The target is the DUF4314 domain-containing protein from Macrococcus, in a sequence that may be only one domain of it: MMNMNRKRIEELKSEYPAGTFIVLNEMKGEPQMFSGLRGTVSKVDDLGQIHVNWENNSTLALNVDEDDFDVIGGVY
The starting binder is a nanobody, numbered sequentially along the chain shown: QVQLQESGGGLVQAGGSLRLSCAASGRTSRRYSMGWFRQAPGKEREFVTAISPLGGVTNYADSVKGRFTISRDNAKNTAYLQMNSLKPEDTAVYYCAGPIVLTELGAEDADYWGQGTQVTVSS

Backbone model:
């Protein structure tokens, strides 16, 4: 977490604006977070975590360095 | 703003192997999926394989499953396609592509494309 610098966090906020559609490829250690799970970005916080409204109602955020996910069509 | 450059194509006998590389350069702070498409003469471009941004998921067309392996080295911004047990039907121009445009039906297109590398498999 604290190994992200402010410049990188601002780049993430710009790259993953609210409304970005995403699909999960892999989140290790979280069996309810399956490959193909979809969600919509709600925000990127000041720690660089990407908050997502997941279709399974999970509240887990994404870490770009640990969680494998893609942007699917839509906002860019 | 991203450039993709393929290498490793050539002529090989049936049953042989080739390894393609795709080096990405240019400015991007986002990791993205990468993959390979191919186009044989007189045919439409077809999907071959893709790898997710951190390599946790791969996908393969049925025609290449078990024979081709995609991998990536994100420190070098490079994807690799190991092609084993090559058949004359694999003869095509192979295009590296990324980010792969994902739809509900899978990978169908990409934002950036390489120039292509010819793979020819002779019998």
């Amino acid at each position: 977490m604290m190994n992200m610098n402010r410049k990188r966090i601002e780049e993430l906020k710009s790259e993953y604006p609210a409304g970005t559609f995403i699909v999960l490829n892999e989140m290790k250690g979280e069996p309810q977070m399956f490959s193909g799970l979809r969600g919509t970005v709600s925000k990127v916080d000041d720690l660089g975590q990407i908050h997502v409204n997941w279709e399974n109602n999970s509240t887990l955020a994404l870490n770009v360095d640990e969680d494998d996910f893609d942007v699917i069509g839509g906002v860019y | 703003q991203v450039q993709l450059q393929e290498s490793g194509g050539g002529l090989v006998q049936a049953g042989g192997s080739l390894r393609l590389s795709c080096a990405a350069s240019g400015r991007t702070s986002r990791r993205y999926s990468m993959g390979w498409f191919r186009q044989a003469p007189g045919k439409e471009r077809e999907f071959v394989t893709a790898i997710s941004p951190l390599g946790g998921v791969t996908n393969y067309a049925d025609s290449v499953k078990g024979r081709f392996t995609i991998s990536r080295d994100n420190a070098k911004n490079t994807a690799y396609l190991q092609m084993n047990s090559l058949k004359p039907e694999d003869t095509a121009v192979y295009y590296c592509a990324g980010p792969i445009v994902l739809t509900e039906l899978g990978a169908e297109d990409a934002d950036y494309w390489g120039q292509g590398t010819q793979v020819t498999v002779s019998s």
All structures and effects described here are computed by a prediction model, not measured, and real binding may differ.

The first mutant carries S29→K + L102→S, and the pair is predicted to be neutral, so the starting design remains the best design so far. S29, in CDR1, only grazes the target's E15, and K29 finds no lasting partner. L102, in CDR3, lies at the edge of D70; S102 instead hydrogen-bonds to K43 and rests against it. The whole pose shifts, with new contacts from R31 to E66, S33 to Q49 and A50 to L47. Gains and losses may roughly cancel.

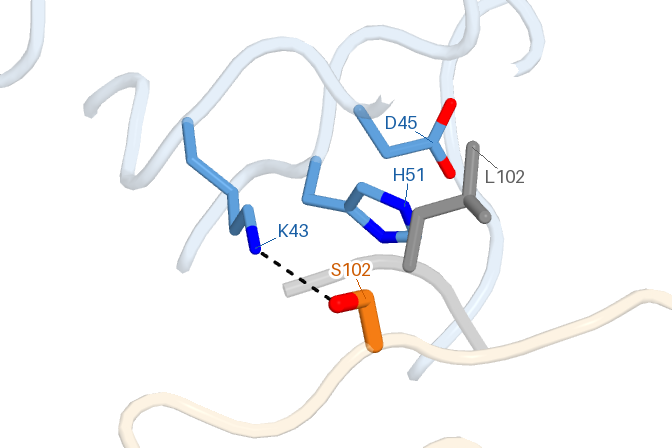
Close-up of L102→S, with the old side chain gray, the new one orange and target residues K43, D45 and H51 blue; the old binder is laid onto the new pose. Only one of the repeated predictions is pictured each time, with dashes for its possible hydrogen bonds; some don't hold up in repeat predictions, and the text doesn't count them.

The next mutant is S52→Y + L102→F, for which predicted affinity falls sharply; the starting design is kept. S52, in CDR2, touches N25 and hydrogen-bonds to D68 on the target, while L102 makes only light contact with D70. The model cannot place the mutant reliably. Two bulky aromatic rings may be too large for these sites, though the pair doesn't show which one matters more.

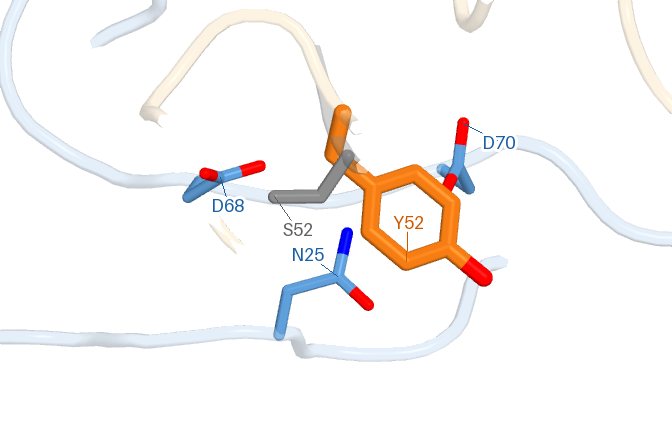
Close-up of S52→Y, laid onto the earlier design's pose, with target residues N25, D68 and D70.

S33→M, a single substitution in CDR1, is predicted to be strongly deleterious, and the best design so far stands. S33 hydrogen-bonds to the target's D70. Methionine's side chain is longer and nonpolar, so it probably cannot replace that bond, and no dependable pose emerges. With nothing else changed, the loss belongs to this position.

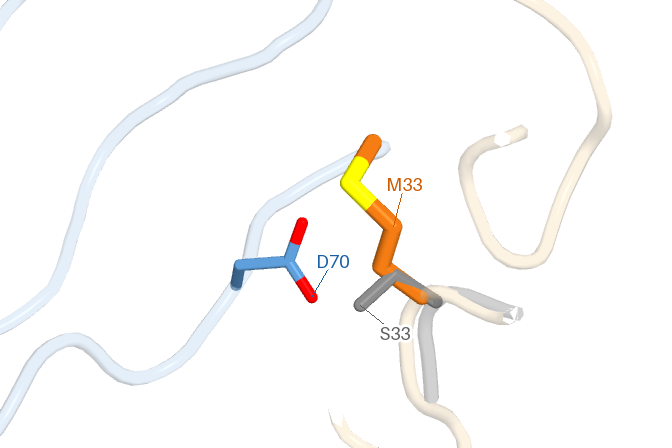
Close-up of S33→M, laid onto the earlier design's pose, with target residue D70.

With S29→N + S52→E, computed binding goes down, and the mutant is set aside. S29 sits beside E15, and S52 contacts N25 and hydrogen-bonds to D68. Glutamate at 52 would bring negative charge towards the acidic D68, a likely source of repulsion. The mutant's pose is uncertain, and the share due to N29 is unknown.

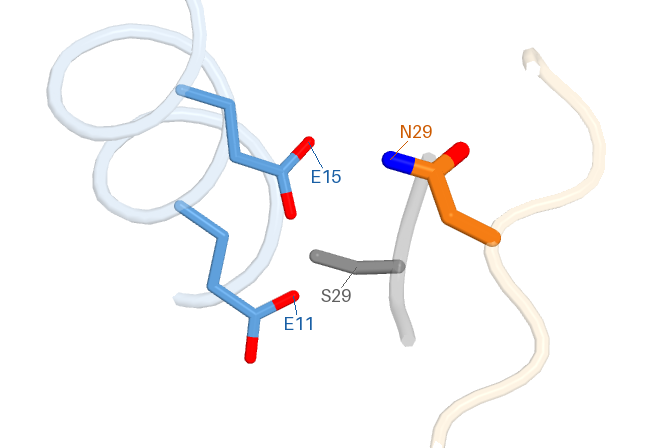
Close-up of S29→N, laid onto the earlier design's pose, with target residues E11 and E15.

L54→I, alone in CDR2, causes a large drop in predicted affinity, leaving the starting design in place. L54 lies against E66, D67 and D68, and its backbone hydrogen-bonds to D68. Isoleucine is just as nonpolar and about the same size, so these contacts don't explain why the model loses confidence in the pose.

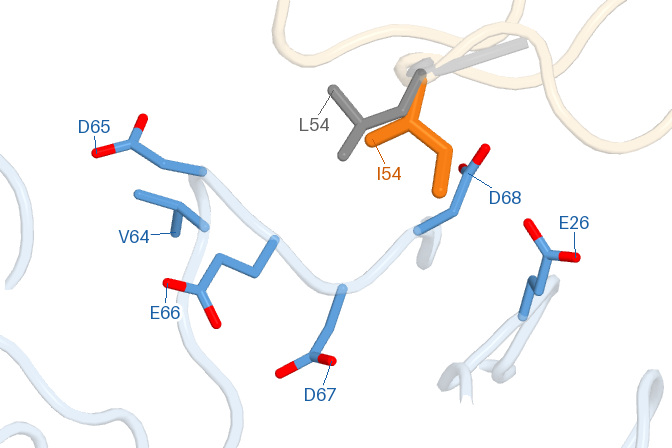
Close-up of L54→I, laid onto the earlier design's pose, with target residues E26, V64, D65, E66, D67 and D68.

P99→A + L102→Y, both in CDR3, is predicted to be deleterious, and the best design so far is unchanged. P99 has no lasting target contact at this stage, and L102 only brushes D70. Alanine removes proline's rigidity while tyrosine adds bulk; either could disturb the loop, but the mutant has no trustworthy pose to show which does.

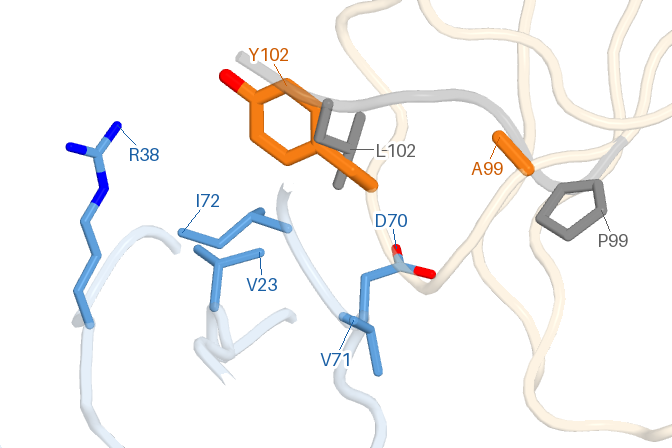
Close-up of P99→A and L102→Y, laid onto the earlier design's pose, with target residues V23, R38, D70, V71 and I72.

In S52→T + L102→Y, the same tyrosine is paired with a milder CDR2 substitution. Predicted affinity again falls, and the mutant is not carried forward. Threonine keeps the hydroxyl that S52 could use towards D68, but adds a methyl group near N25. The added bulk at one or both sites may be unwelcome; the interface is not modelled confidently enough to say more.

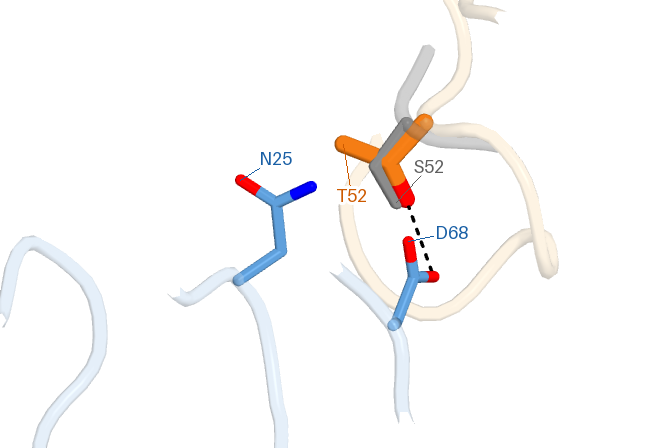
Close-up of S52→T, with target residues N25 and D68.

S33→D + L54→F is predicted to be strongly deleterious, so the starting design still leads. S33 hydrogen-bonds to D70, and L54 rests on E66, D67 and D68. Aspartate at 33 would set one acid against another, a plausible cause of repulsion, while phenylalanine enlarges the CDR2 side chain. Their effects cannot be separated, and the complex is poorly defined.

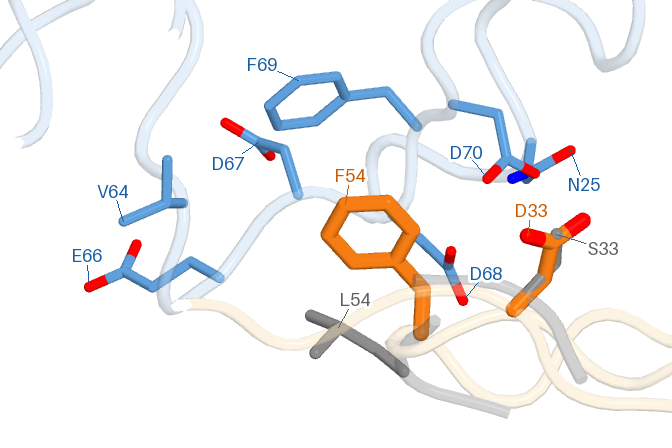
Close-up of S33→D and L54→F, laid onto the earlier design's pose, with target residues N25, V64, E66, D67, D68, F69 and D70.

For R30→K + S33→Y, both in CDR1, computed binding goes down by a wide margin, and the best design so far is retained. R30 lies against the target's Y16, and S33 bonds to D70. Lysine keeps the positive charge of R30 but not its broad, flat head group, and tyrosine is far larger than serine. Either change may contribute to the lack of a credible pose.

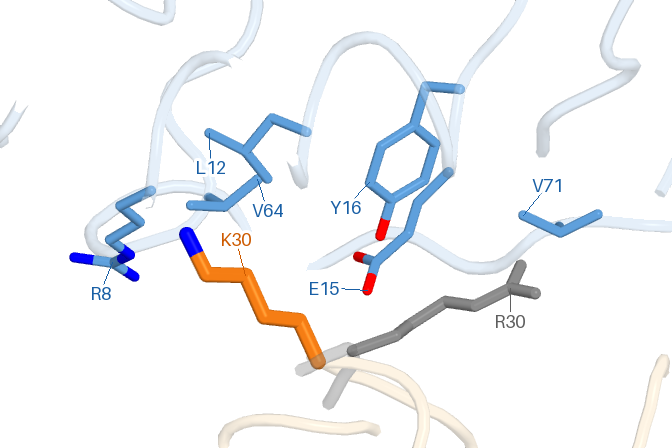
Close-up of R30→K, laid onto the earlier design's pose, with target residues R8, L12, E15, Y16, V64 and V71.

L102→R + E104→D, in CDR3, lowers predicted affinity, and the starting design is kept. E104 forms a salt bridge with the target's R38. Aspartate has the same charge on a shorter side chain, so it may not reach as well. Arginine at 102 would bring positive charge near D70, yet the pair yields no reliable pose.

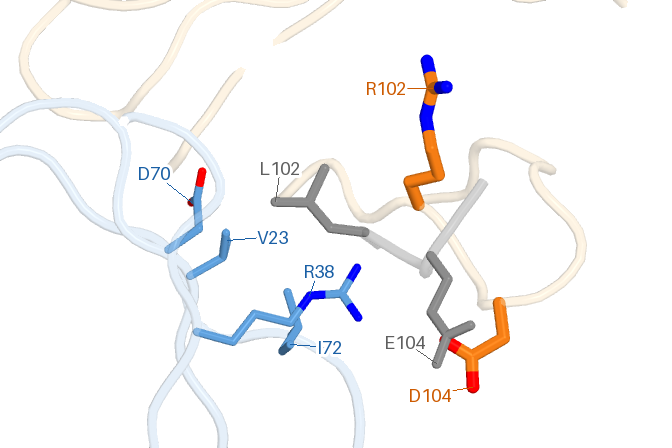
Close-up of L102→R and E104→D, laid onto the earlier design's pose, with target residues V23, R38, D70 and I72.

P53→L + E104→D is also predicted to be deleterious and goes no further. P53, in CDR2, touches D70; leucine is more flexible and offers nothing polar to that acid. The shorter acid at 104 again faces R38. The drop may come from either site, as the model does not settle on an interface.

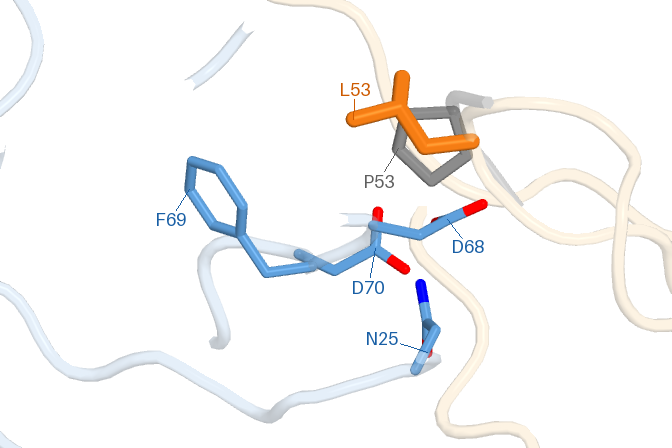
Close-up of P53→L, with target residues N25, D68, F69 and D70.

A large fall in predicted affinity follows L54→E + G55→R in CDR2, and the best design so far does not change. L54 sits among E66, D67 and D68, and the backbones of both L54 and G55 hydrogen-bond to D68. Glutamate would add a negative charge to an already acidic patch, probably an unfavorable one. Arginine has the opposite charge but is much bulkier than glycine, and no firm pose results.

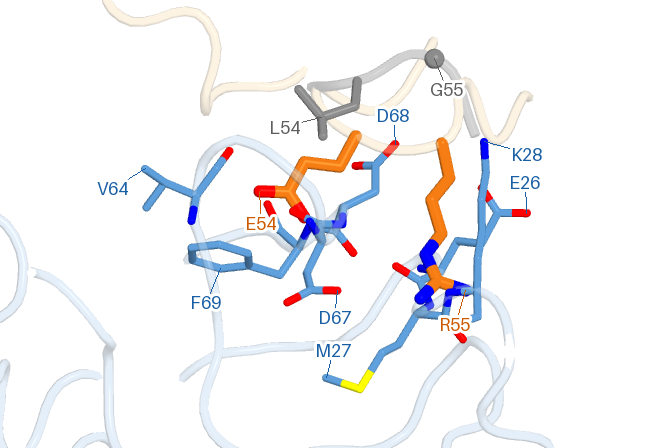
Close-up of L54→E and G55→R, laid onto the earlier design's pose, with target residues E26, M27, K28, V64, D67, D68 and F69.

R30→S + E104→D brings predicted affinity down, and the starting design stays in front. Serine is too short to replace arginine's contact with Y16, and it also gives up the positive charge. Aspartate alters the partner of R38 at the same time, so the loss is shared between two suspects, with no clear pose to separate them.

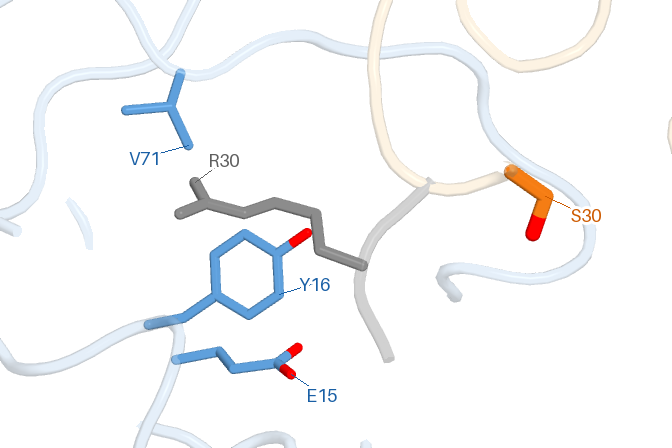
Close-up of R30→S, laid onto the earlier design's pose, with target residues E15, Y16 and V71.

E104→R + D111→Y, both in CDR3, is predicted to be beneficial, and this mutant becomes the best design so far. The contacts don't explain the gain: R104 loses the salt bridge and leaves two positive charges near each other at R38, while position 111 has no lasting target contact before or after. The pose does shift, and R30 now also reaches E15, an acid that suits its charge. Neither substitution can be credited alone.

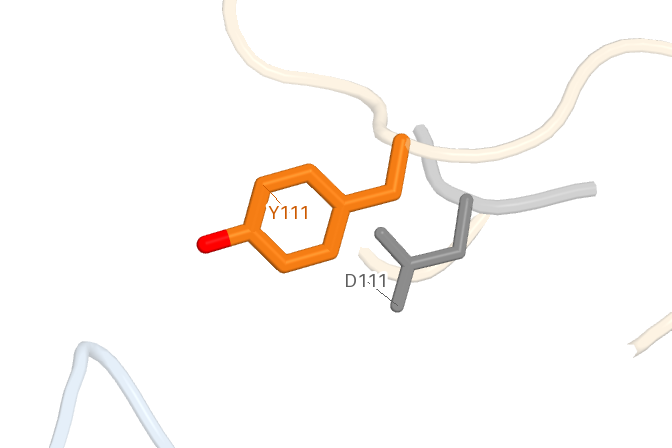
Close-up of D111→Y; no target residue is close enough to be drawn.

G56→R, a single CDR2 substitution on that new background, makes predicted affinity rise, and it is carried forward. G56 offers only a backbone hydrogen bond to D68. R56 keeps that bond while its side chain forms a salt bridge with E26, hydrogen-bonds to the backbone of E66 and lies against E26, K28 and D68. The new contacts with acidic residues probably outweigh the nearby positive charge of K28.

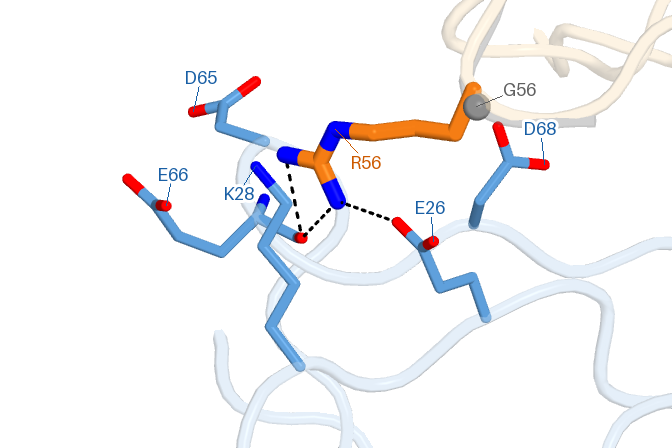
Close-up of G56→R, with target residues E26, K28, D65, E66 and D68.

L102→H + Y112→D, in CDR3, is predicted to be strongly deleterious, so the design with R56 remains the best so far. In that design L102 lightly touches N25, and Y112 does the same to Y76. Histidine is more polar than leucine, and aspartate removes an aromatic ring beside the aromatic Y76. Both may hurt, but the pose is too uncertain to divide the blame.

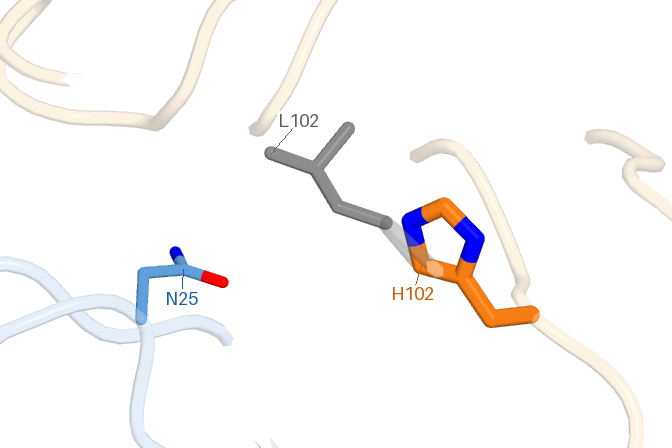
Close-up of L102→H, laid onto the earlier design's pose, with target residue N25.

S52→G + L54→T, in CDR2, is predicted to be beneficial, and the mutant becomes the best design so far. G52 gives up serine's contact with N25 and its bond to D68, whereas T54 keeps the backbone bond to D68 and adds one from its hydroxyl. R30 now reaches Y76, and V57 gains contact with E26 and D68. In exchange, P53 leaves D70, and R56 no longer lies against E26 or K28. Threonine's polarity probably suits D68 better than leucine's, though the pair was not separated.

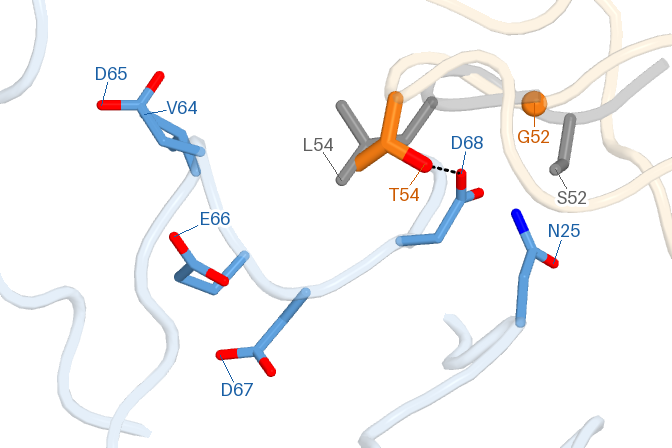
Close-up of S52→G and L54→T, with target residues N25, V64, D65, E66, D67 and D68.

S29→R + R30→K, in CDR1, causes a steep drop in predicted affinity, and the previous mutant is kept. There, S29 hydrogen-bonds to E15, while R30 bonds to Y76 and to the backbone of E15 and also touches Y16 and V71. Lysine has fewer hydrogen-bonding groups than arginine and may not hold so many partners. Arginine at 29 is far bulkier than serine, though its charge should suit E15. The model offers no dependable pose.

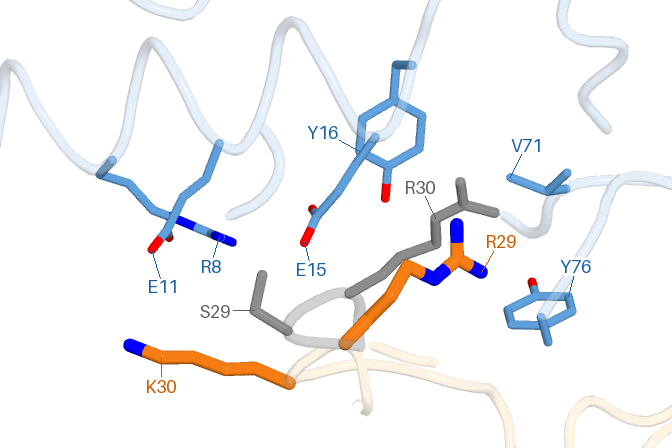
Close-up of S29→R and R30→K, laid onto the earlier design's pose, with target residues R8, E11, E15, Y16, V71 and Y76.

The best design overall is therefore the one carrying S52→G, L54→T, G56→R, E104→R and D111→Y, with predicted affinity far above that of the start: QVQLQESGGGLVQAGGSLRLSCAASGRTSRRYSMGWFRQAPGKEREFVTAIGPTGRVTNYADSVKGRFTISRDNAKNTAYLQMNSLKPEDTAVYYCAGPIVLTRLGAEDAYYWGQGTQVTVSS

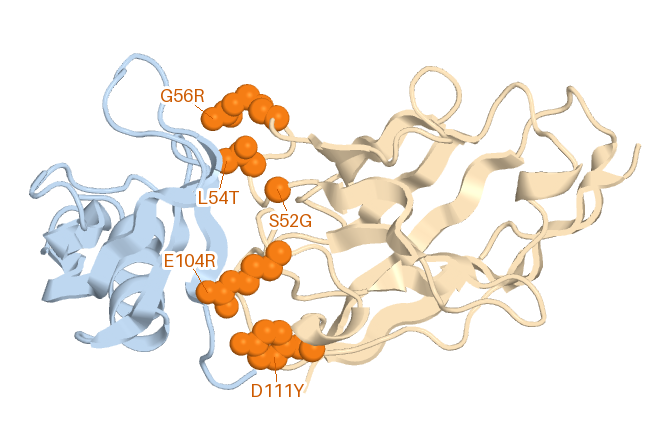
The whole final complex, with the target pale blue, the binder pale orange and the side chains that differ from the start shown as orange spheres.

What the predictions favor is a binder that meets an acidic surface with positive charge and small polar groups. In CDR1, arginine at 30 spans E15, Y16, V71 and Y76; lysine and serine both coincide with losses there, always beside another substitution. R31 forms a salt bridge with D65. Position 33 wants a small hydroxyl side chain for D70: methionine fails on its own, and aspartate and tyrosine fail in pairs.

In CDR2, arginine at 56 has the clearest support, because it was tested alone. Threonine at 54 bonds to D68, while isoleucine, phenylalanine and glutamate all do worse there. Position 52 seems to tolerate little bulk, since glycine is carried forward and threonine, glutamate and tyrosine are not, though each came with a partner.

In CDR3, leucine at 102 is best left alone: of its replacements only serine avoids a loss, and all were paired. Tyrosines at 111 and 112 meet the target's C-terminal end at G73 and Y76. Arginine at 104 is kept despite its closeness to R38, for reasons the contacts don't reveal, and aspartate there accompanies a loss each time.

The main thing to avoid is new negative charge facing E66, D67, D68 and D70: acids at 33, 52 and 54 all accompany predicted losses, although never in isolation.